# Shaping a minibinder against a halobacterial DUF4387 protein

A valine on one of the target's β-strands lies at the heart of this site, a small hydrophobic foothold with aromatic and charged residues nearby. The target is a DUF4387 domain-containing protein from Halobacteria, and the binder is an 87-residue minibinder.

Target sequence: MPKKTLYELTKTVRSKNASVDHITFDVIFSDQAVYEYVRDNRLVTEEDIAALYDIPLEKINVFVYFDPAKALKFTLSRPQPSGGPGEGDVYGAQQYAPLFDVELSIPESLAD

Starting binder: GKRSAATVNVDGQDFLISLKRRGGKVDLFAFDVKDFDSPKNLKNDKKFIKKLIKAIEDDPKGTEYYPSSDKTTEKTVVKDLKKILKQ

The predicted pose of the binder on its target:
């Protein structure tokens, strides 16, 4: 099976501070069939997210494949708000960057 | 750790709810209408939980379930909501 990155498979990856110490992510897939394959085969799990962000599983408050948006939506609690003054937008952009390089094995018929 | 998630229509508003089992207890996170990106832990809001149960039971077809790792059904979601009321 060819490997594809989340960057290649998604039209949007975004994050938003939900509070001082919570961040919600949306990973929005471009193609319905790819989304269904990823969802149905659990190619991204809460364990994967916990490892990626180096947090305990209990710090993942929300983890859902949200069908109406073809999206994986999840919310993390982190132990400390980051940032000095003036870094809010940078931290927002950096929060989702690790997701771009996640590789998934996708059937050749779906890979393009 | 099992999870359940659903969109439930309550009083004309759609709420995405997420149920998380941890240590024999259930947490309820919901995205409210004012801050759809900012879920709140609502396990202590018993009035809201009772509204969710009623909405699901009165109109099962009005609830959309989102299984990620397990099948999510009306019985599973309602069972977890009722468990929160007893915690």
């Amino acid at each position: 099976m060819p490997k594809k990155t989340l960057y290649e498979l998604t039209k949007t990856v975004r994050s938003k501070n939900a509070s001082v110490d919570h961040i919600t992510f949306d990973v929005i897939f471009s193609d319905q069939a790819v989304y269904e394959y990823v969802r149905d085969n659990r190619l991204v799990t809460e364990e994967d997210i916990a490892a990626l962000y180096d947090i305990p599983l209990e710090k993942i408050n929300v983890f859902v494949y949200f069908d109406p948006a073809k999206a994986l939506k999840f919310t993390l609690s982190r132990p400390q708000p980051s940032g000095g003054p003036g870094e809010g937008d940078v931290y927002g952009a950096q929060q989702y960057a690790p997701l771009f390089d996640v590789e998934l094995s996708i059937p050749e018929s779906l890979a393009d | 750790g099992k999870r359940s998630a659903a969109t439930v229509n309550v009083d004309g508003q759609d709420f995405l709810i997420s149920l998380k089992r941890r240590g024999g207890k259930v947490d309820l996170f919901a995205f409210d209408v004012k801050d759809f990106d900012s879920p709140k832990n609502l396990k202590n809001d018993k009035k809201f939980i009772k509204k969710l149960i009623k909405a699901i039971e009165d109109d099962p077809k009005g609830t959309e379930y989102y299984p990620s790792s397990d099948k999510t059904t009306e019985k599973t979601v309602v069972k977890d909501l009722k468990k929160i009321l007893k915690q």

All structures are computed, and each mutation's effect comes from comparing predicted interfaces rather than from measurement. Every trial mutates the current lead, the best design up to that point, and is judged against it.

## Trial 1: S18→W

S18→W, on the binder's second strand, is predicted to weaken binding greatly. Serine rests against the target's V62, whereas the tryptophan variant cannot be placed on the target with confidence. The large ring probably finds no room, so serine stays.

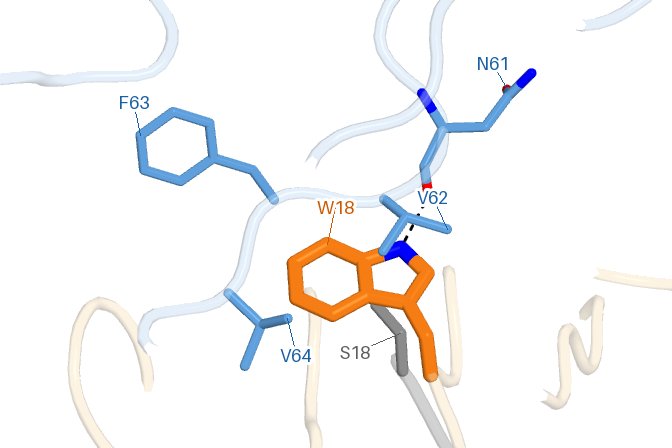
S18→W beside target N61 to V64, with the old side chain gray, the new one orange and target residues blue. In every panel, a dashed line is a polar contact in that particular model; the text follows the consensus of the predictions, so the two can differ.

## Trial 2: Y66→D

For Y66→D, in a binder loop, the predicted effect is strongly negative. Tyrosine lies against the target's V64, F66, D67 and P68; aspartate yields no reliable complex. Losing the ring while bringing a negative charge toward D67 is a plausible cause.

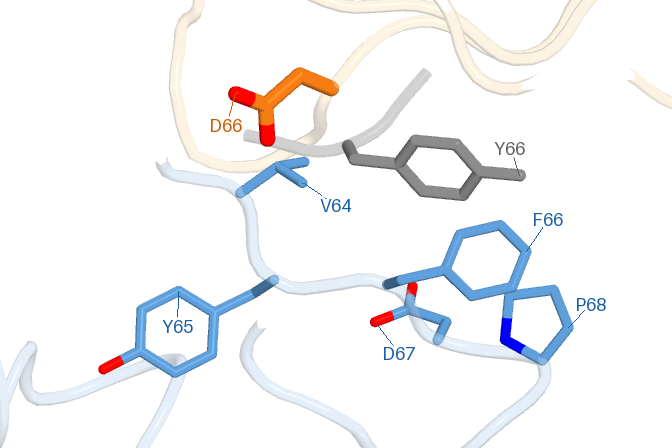
Y66→D with target residues V64 to P68.

## Trial 3: F29→Y

F29→Y, on the binder's third strand, is predicted to be tolerated, with little change. Both rings touch the target's N61 and V62, and the added hydroxyl finds no partner. The current lead is unchanged.

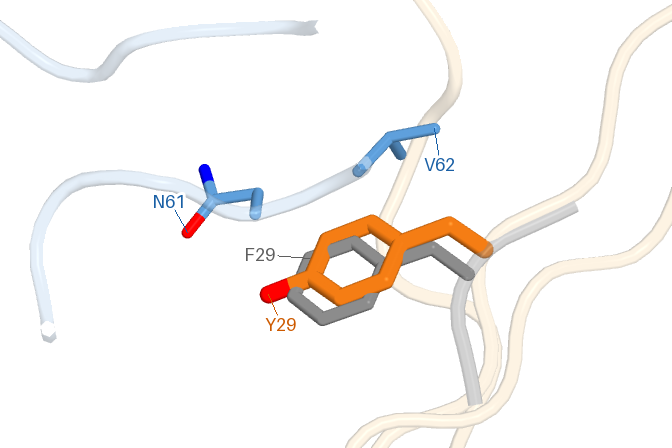
F29→Y next to target N61 and V62.

## Trial 4: F29→W

F29→W is predicted to strengthen binding. Tryptophan keeps the contacts with target N61 and V62 and also reaches H22, which neither smaller ring does, so its broader face probably explains the gain. Nearby, binder P39 shifts from target V62 to A18 and T24, while binder S38 leaves A18. W29 is carried forward.

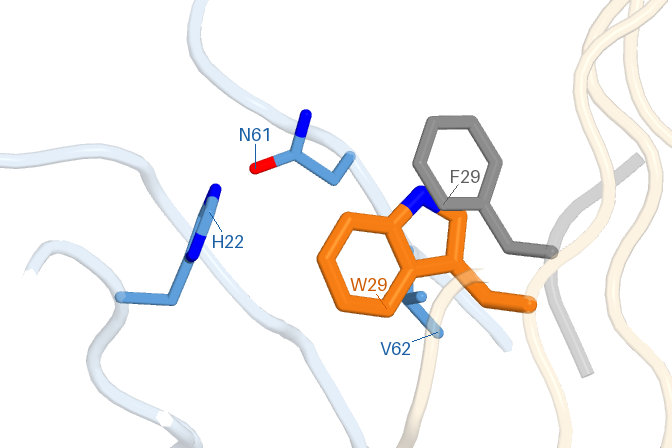
F29→W with target H22, N61 and V62.

## Trial 5: R3→D

On the binder's first strand, R3→D is predicted to be damaging. Arginine forms a salt bridge with target E46, lies against F63 and hydrogen-bonds to the backbone of I60 and N61. Aspartate loses all this and places like charges together. Binder K20 takes up a salt bridge with E46, apparently without making up the loss.

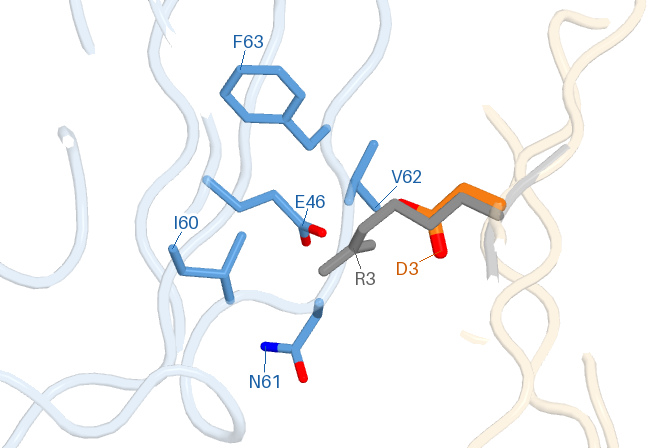
R3→D near target E46 and I60 to F63.

## Trial 6: R3→K

The predicted effect of R3→K is negative. Lysine preserves the salt bridge with target E46 but loses F63 and the hydrogen bonds to the target backbone. Charge alone seems insufficient: arginine's flat, branched tip can serve several partners at once.

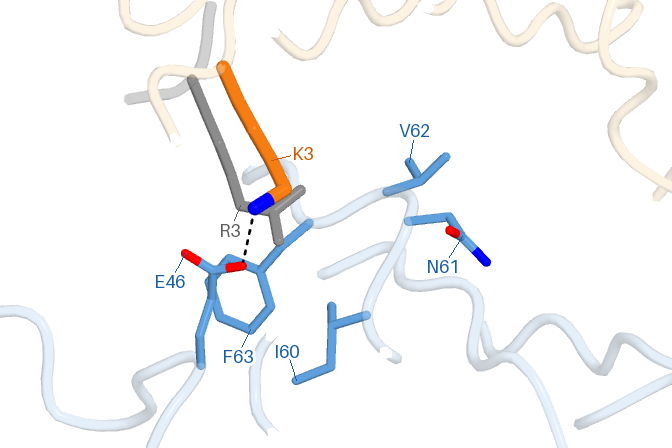
R3→K near target E46 and I60 to F63.

## Trial 7: F31→L

F31→L, on the binder's third strand, is predicted to weaken binding sharply. Phenylalanine touches target V62, while leucine makes no lasting contact. Although hydrophobic, it probably lacks the reach of the ring.

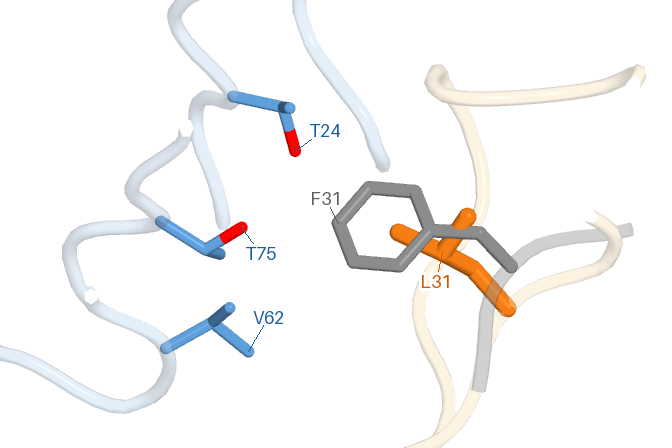
F31→L with target T24, V62 and T75.

## Trial 8: R3→Q

R3→Q is predicted to weaken binding. Glutamine hydrogen-bonds to target E46 and the F63 backbone and still rests on F63, but gives up the salt bridge and the bonds to I60 and N61. Binder K20 again pairs with E46. None of these replacements reproduces arginine's combination of charge and backbone bonding, and R3 stays.

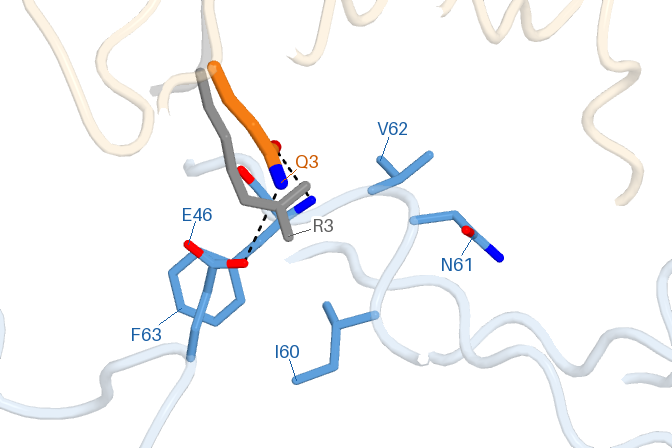
R3→Q near target E46 and I60 to F63.

## Trial 9: E64→Y

In a binder loop, E64→Y is predicted to be highly damaging. Glutamate sits close to the like-charged target D67, and tyrosine replaces that apparent repulsion with a hydrogen bond and packing. Elsewhere, binder P39 loses target T24 and binder D37 approaches target D26, but the contacts do not readily explain so large a loss.

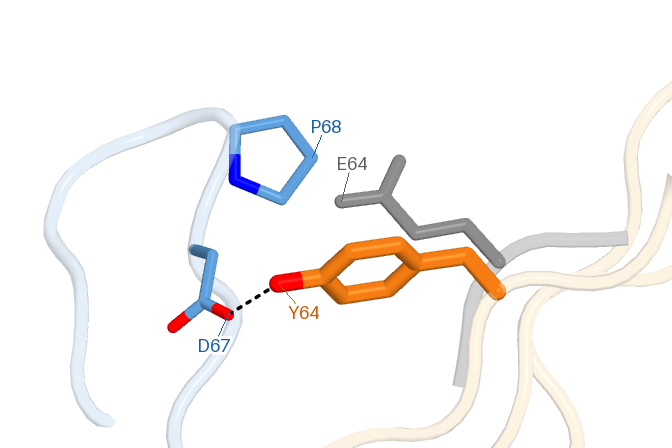
E64→Y beside target D67 and P68.

## Trial 10: A5→V

A5→V, on the binder's first strand, has a strongly negative predicted effect. Alanine's methyl group meets target V64; with valine, no dependable binding arrangement emerges. The fit may be too close for a branched side chain.

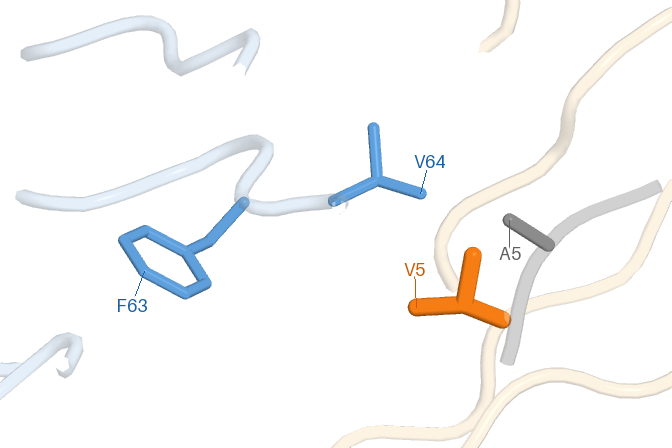
A5→V facing target F63 and V64.

## Trial 11: L16→F

Binding is predicted to weaken greatly with L16→F, on the binder's second strand. Leucine nestles against target F66 and K73, but the phenylalanine variant has no well-defined placement. A rigid ring may be the wrong shape for this space.

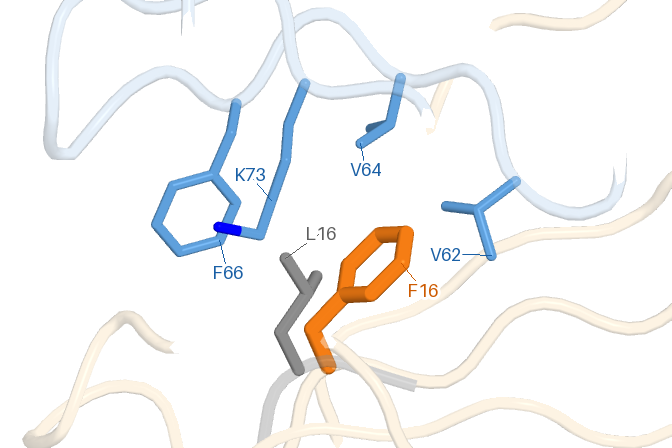
L16→F among target V62, V64, F66 and K73.

## Trial 12: F31→H

The predicted effect of F31→H is negative. Histidine loses the contact with target V62 and only grazes K73. Together with the leucine result, this suggests that the position needs a ring both large and nonpolar enough to settle on V62.

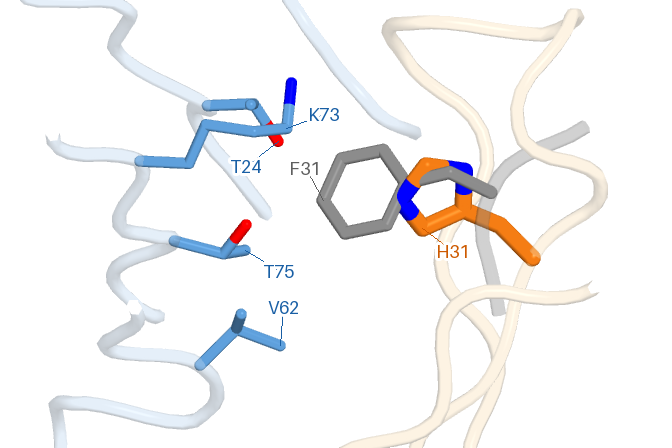
F31→H with target T24, V62, K73 and T75.

## Trial 13: Y66→W

Y66→W is predicted to be very damaging. Tryptophan touches target F66, D67 and P68, just as tyrosine does in the current lead, and binder D37 even gains a salt bridge with target R14. The contacts leave the loss unexplained, though both substitutions here suggest a need for tyrosine's particular shape.

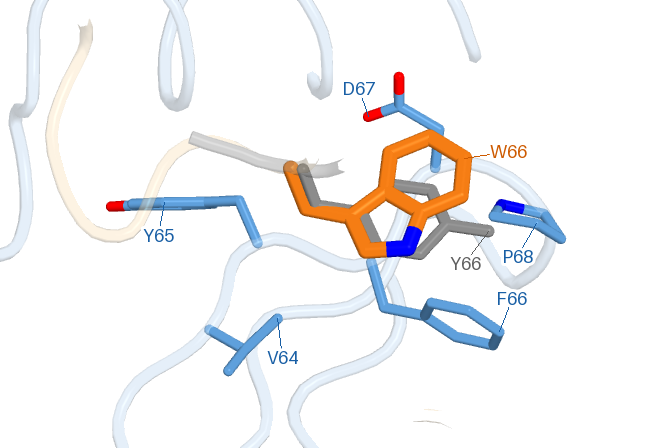
Y66→W with target residues V64 to P68.

## Trial 14: L16→M

L16→M is predicted to weaken binding substantially. Methionine keeps target F66 but trades K73 for V64, which binder A5 no longer touches. Binder V33 also comes against F66. As with phenylalanine, being hydrophobic is not enough; leucine's compact branching probably suits this spot.

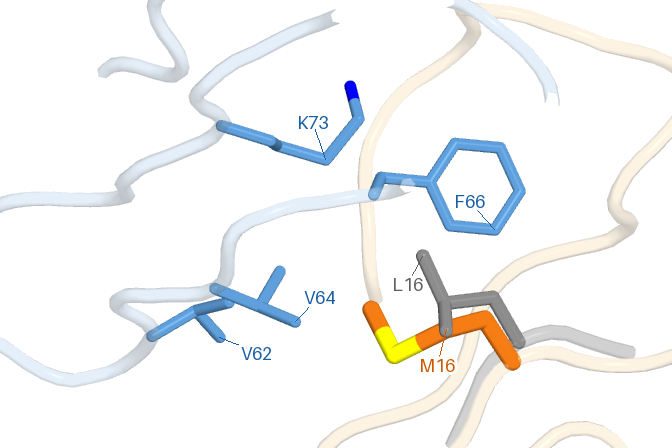
L16→M among target V62, V64, F66 and K73.

## Trial 15: F36→Y

For F36→Y, in a binder loop, the predicted effect is strongly negative. Phenylalanine only brushes target D26 and K73, whereas tyrosine lies against R14 and K73, hydrogen-bonds to R14 and bonds to K73 through its backbone. These added contacts do not account for the outcome, a reminder that more contacts need not mean a better design.

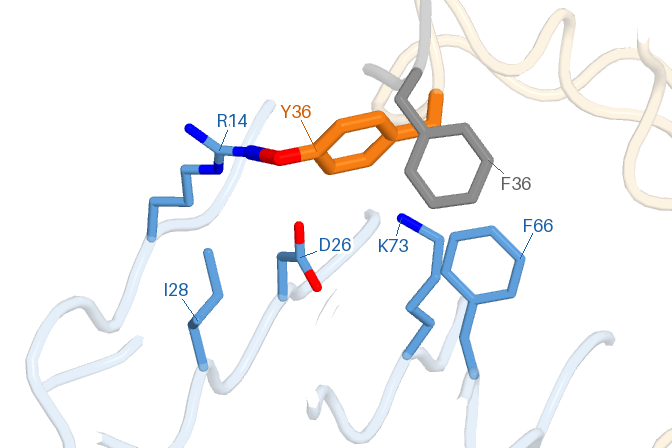
F36→Y surrounded by target R14, D26, I28, F66 and K73.

## Trial 16: E64→I

E64→I is predicted to be damaging. Isoleucine removes the like-charge pairing with target D67 and makes no persistent contact in its place. Since tyrosine also loses ground, glutamate may serve the binder's own loop in a way the interface does not reveal.

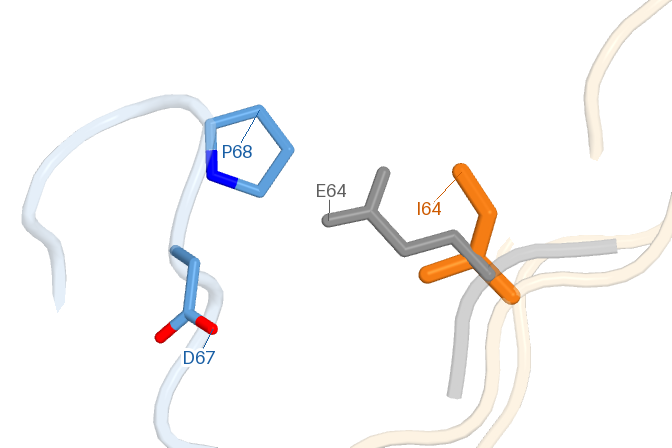
E64→I beside target D67 and P68.

## Trial 17: P67→V

P67→V, in a binder loop, is predicted to be advantageous. Proline has no stable contact, while valine tucks against target R39, R42 and Y65 and forms a backbone-to-backbone hydrogen bond with Y65. Binder S69 also gains a backbone bond to R42, although binder R3 loses its bond to target N61.

The Y65 bond also appears with proline in trials 8 and 12, so the new packing is the likelier source of the gain. Arginine's carbon chain and tyrosine's ring both offer surface for a small nonpolar group. V67 joins W29 in the current lead.

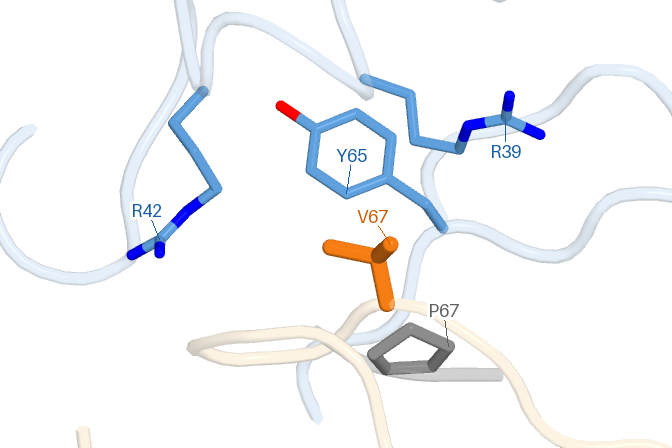
P67→V with target R39, R42 and Y65.

## Trial 18: D37→W

D37→W, in a binder loop, is predicted to be tolerated, leaving the design about level. Aspartate forms a salt bridge with target K16 but sits near the like-charged D26. Tryptophan gives up both, spreads over R14, S15, K16 and T24, and keeps the backbone hydrogen bond to T24. Gains and losses appear to cancel, and D37 is retained.

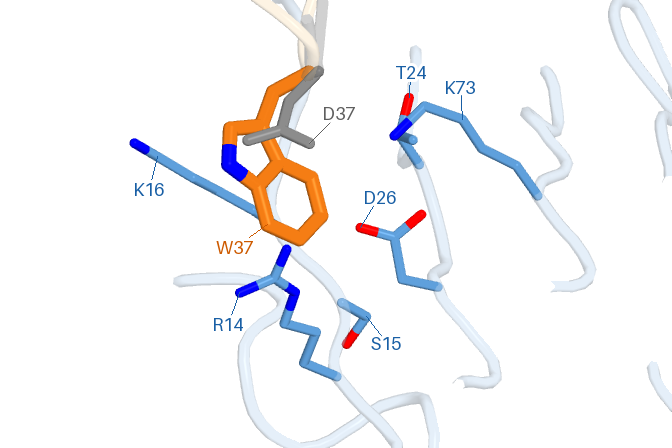
D37→W with target R14, S15, K16, T24, D26 and K73.

## The resulting design

The best design carries F29→W/P67→V. Its interface is modelled with confidence, and it is predicted to bind far better than the starting design.

Final binder: GKRSAATVNVDGQDFLISLKRRGGKVDLWAFDVKDFDSPKNLKNDKKFIKKLIKAIEDDPKGTEYYVSSDKTTEKTVVKDLKKILKQ

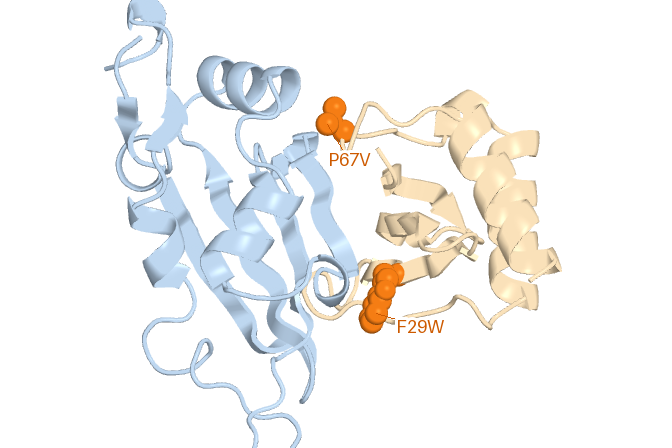
The final complex, with the target pale blue, the binder pale orange and the side chains that differ from the start as orange spheres.

## What this target wants

The predictions favor a closely fitted nonpolar center over the target's V62, V64 and F66. On the binder, that means small residues at A5 and S18, leucine at 16, phenylalanine at 31 and tyrosine at 66. Extra bulk is favored at 29, where tryptophan reaches target H22, and valine at 67 engages the patch formed by target R39, R42 and Y65.

Among polar contacts, the predictions favor arginine at binder position 3, which pairs with target E46 while bonding to the target backbone. Binder position 37 accepts either a salt bridge or aromatic packing at target K16.

They disfavor enlarging binder positions 5 and 18, replacing L16, F31 or Y66 even with similar residues, and putting an acid opposite target E46. Binder F36 and E64 are also best left alone, even though replacing them can produce appealing new hydrogen bonds.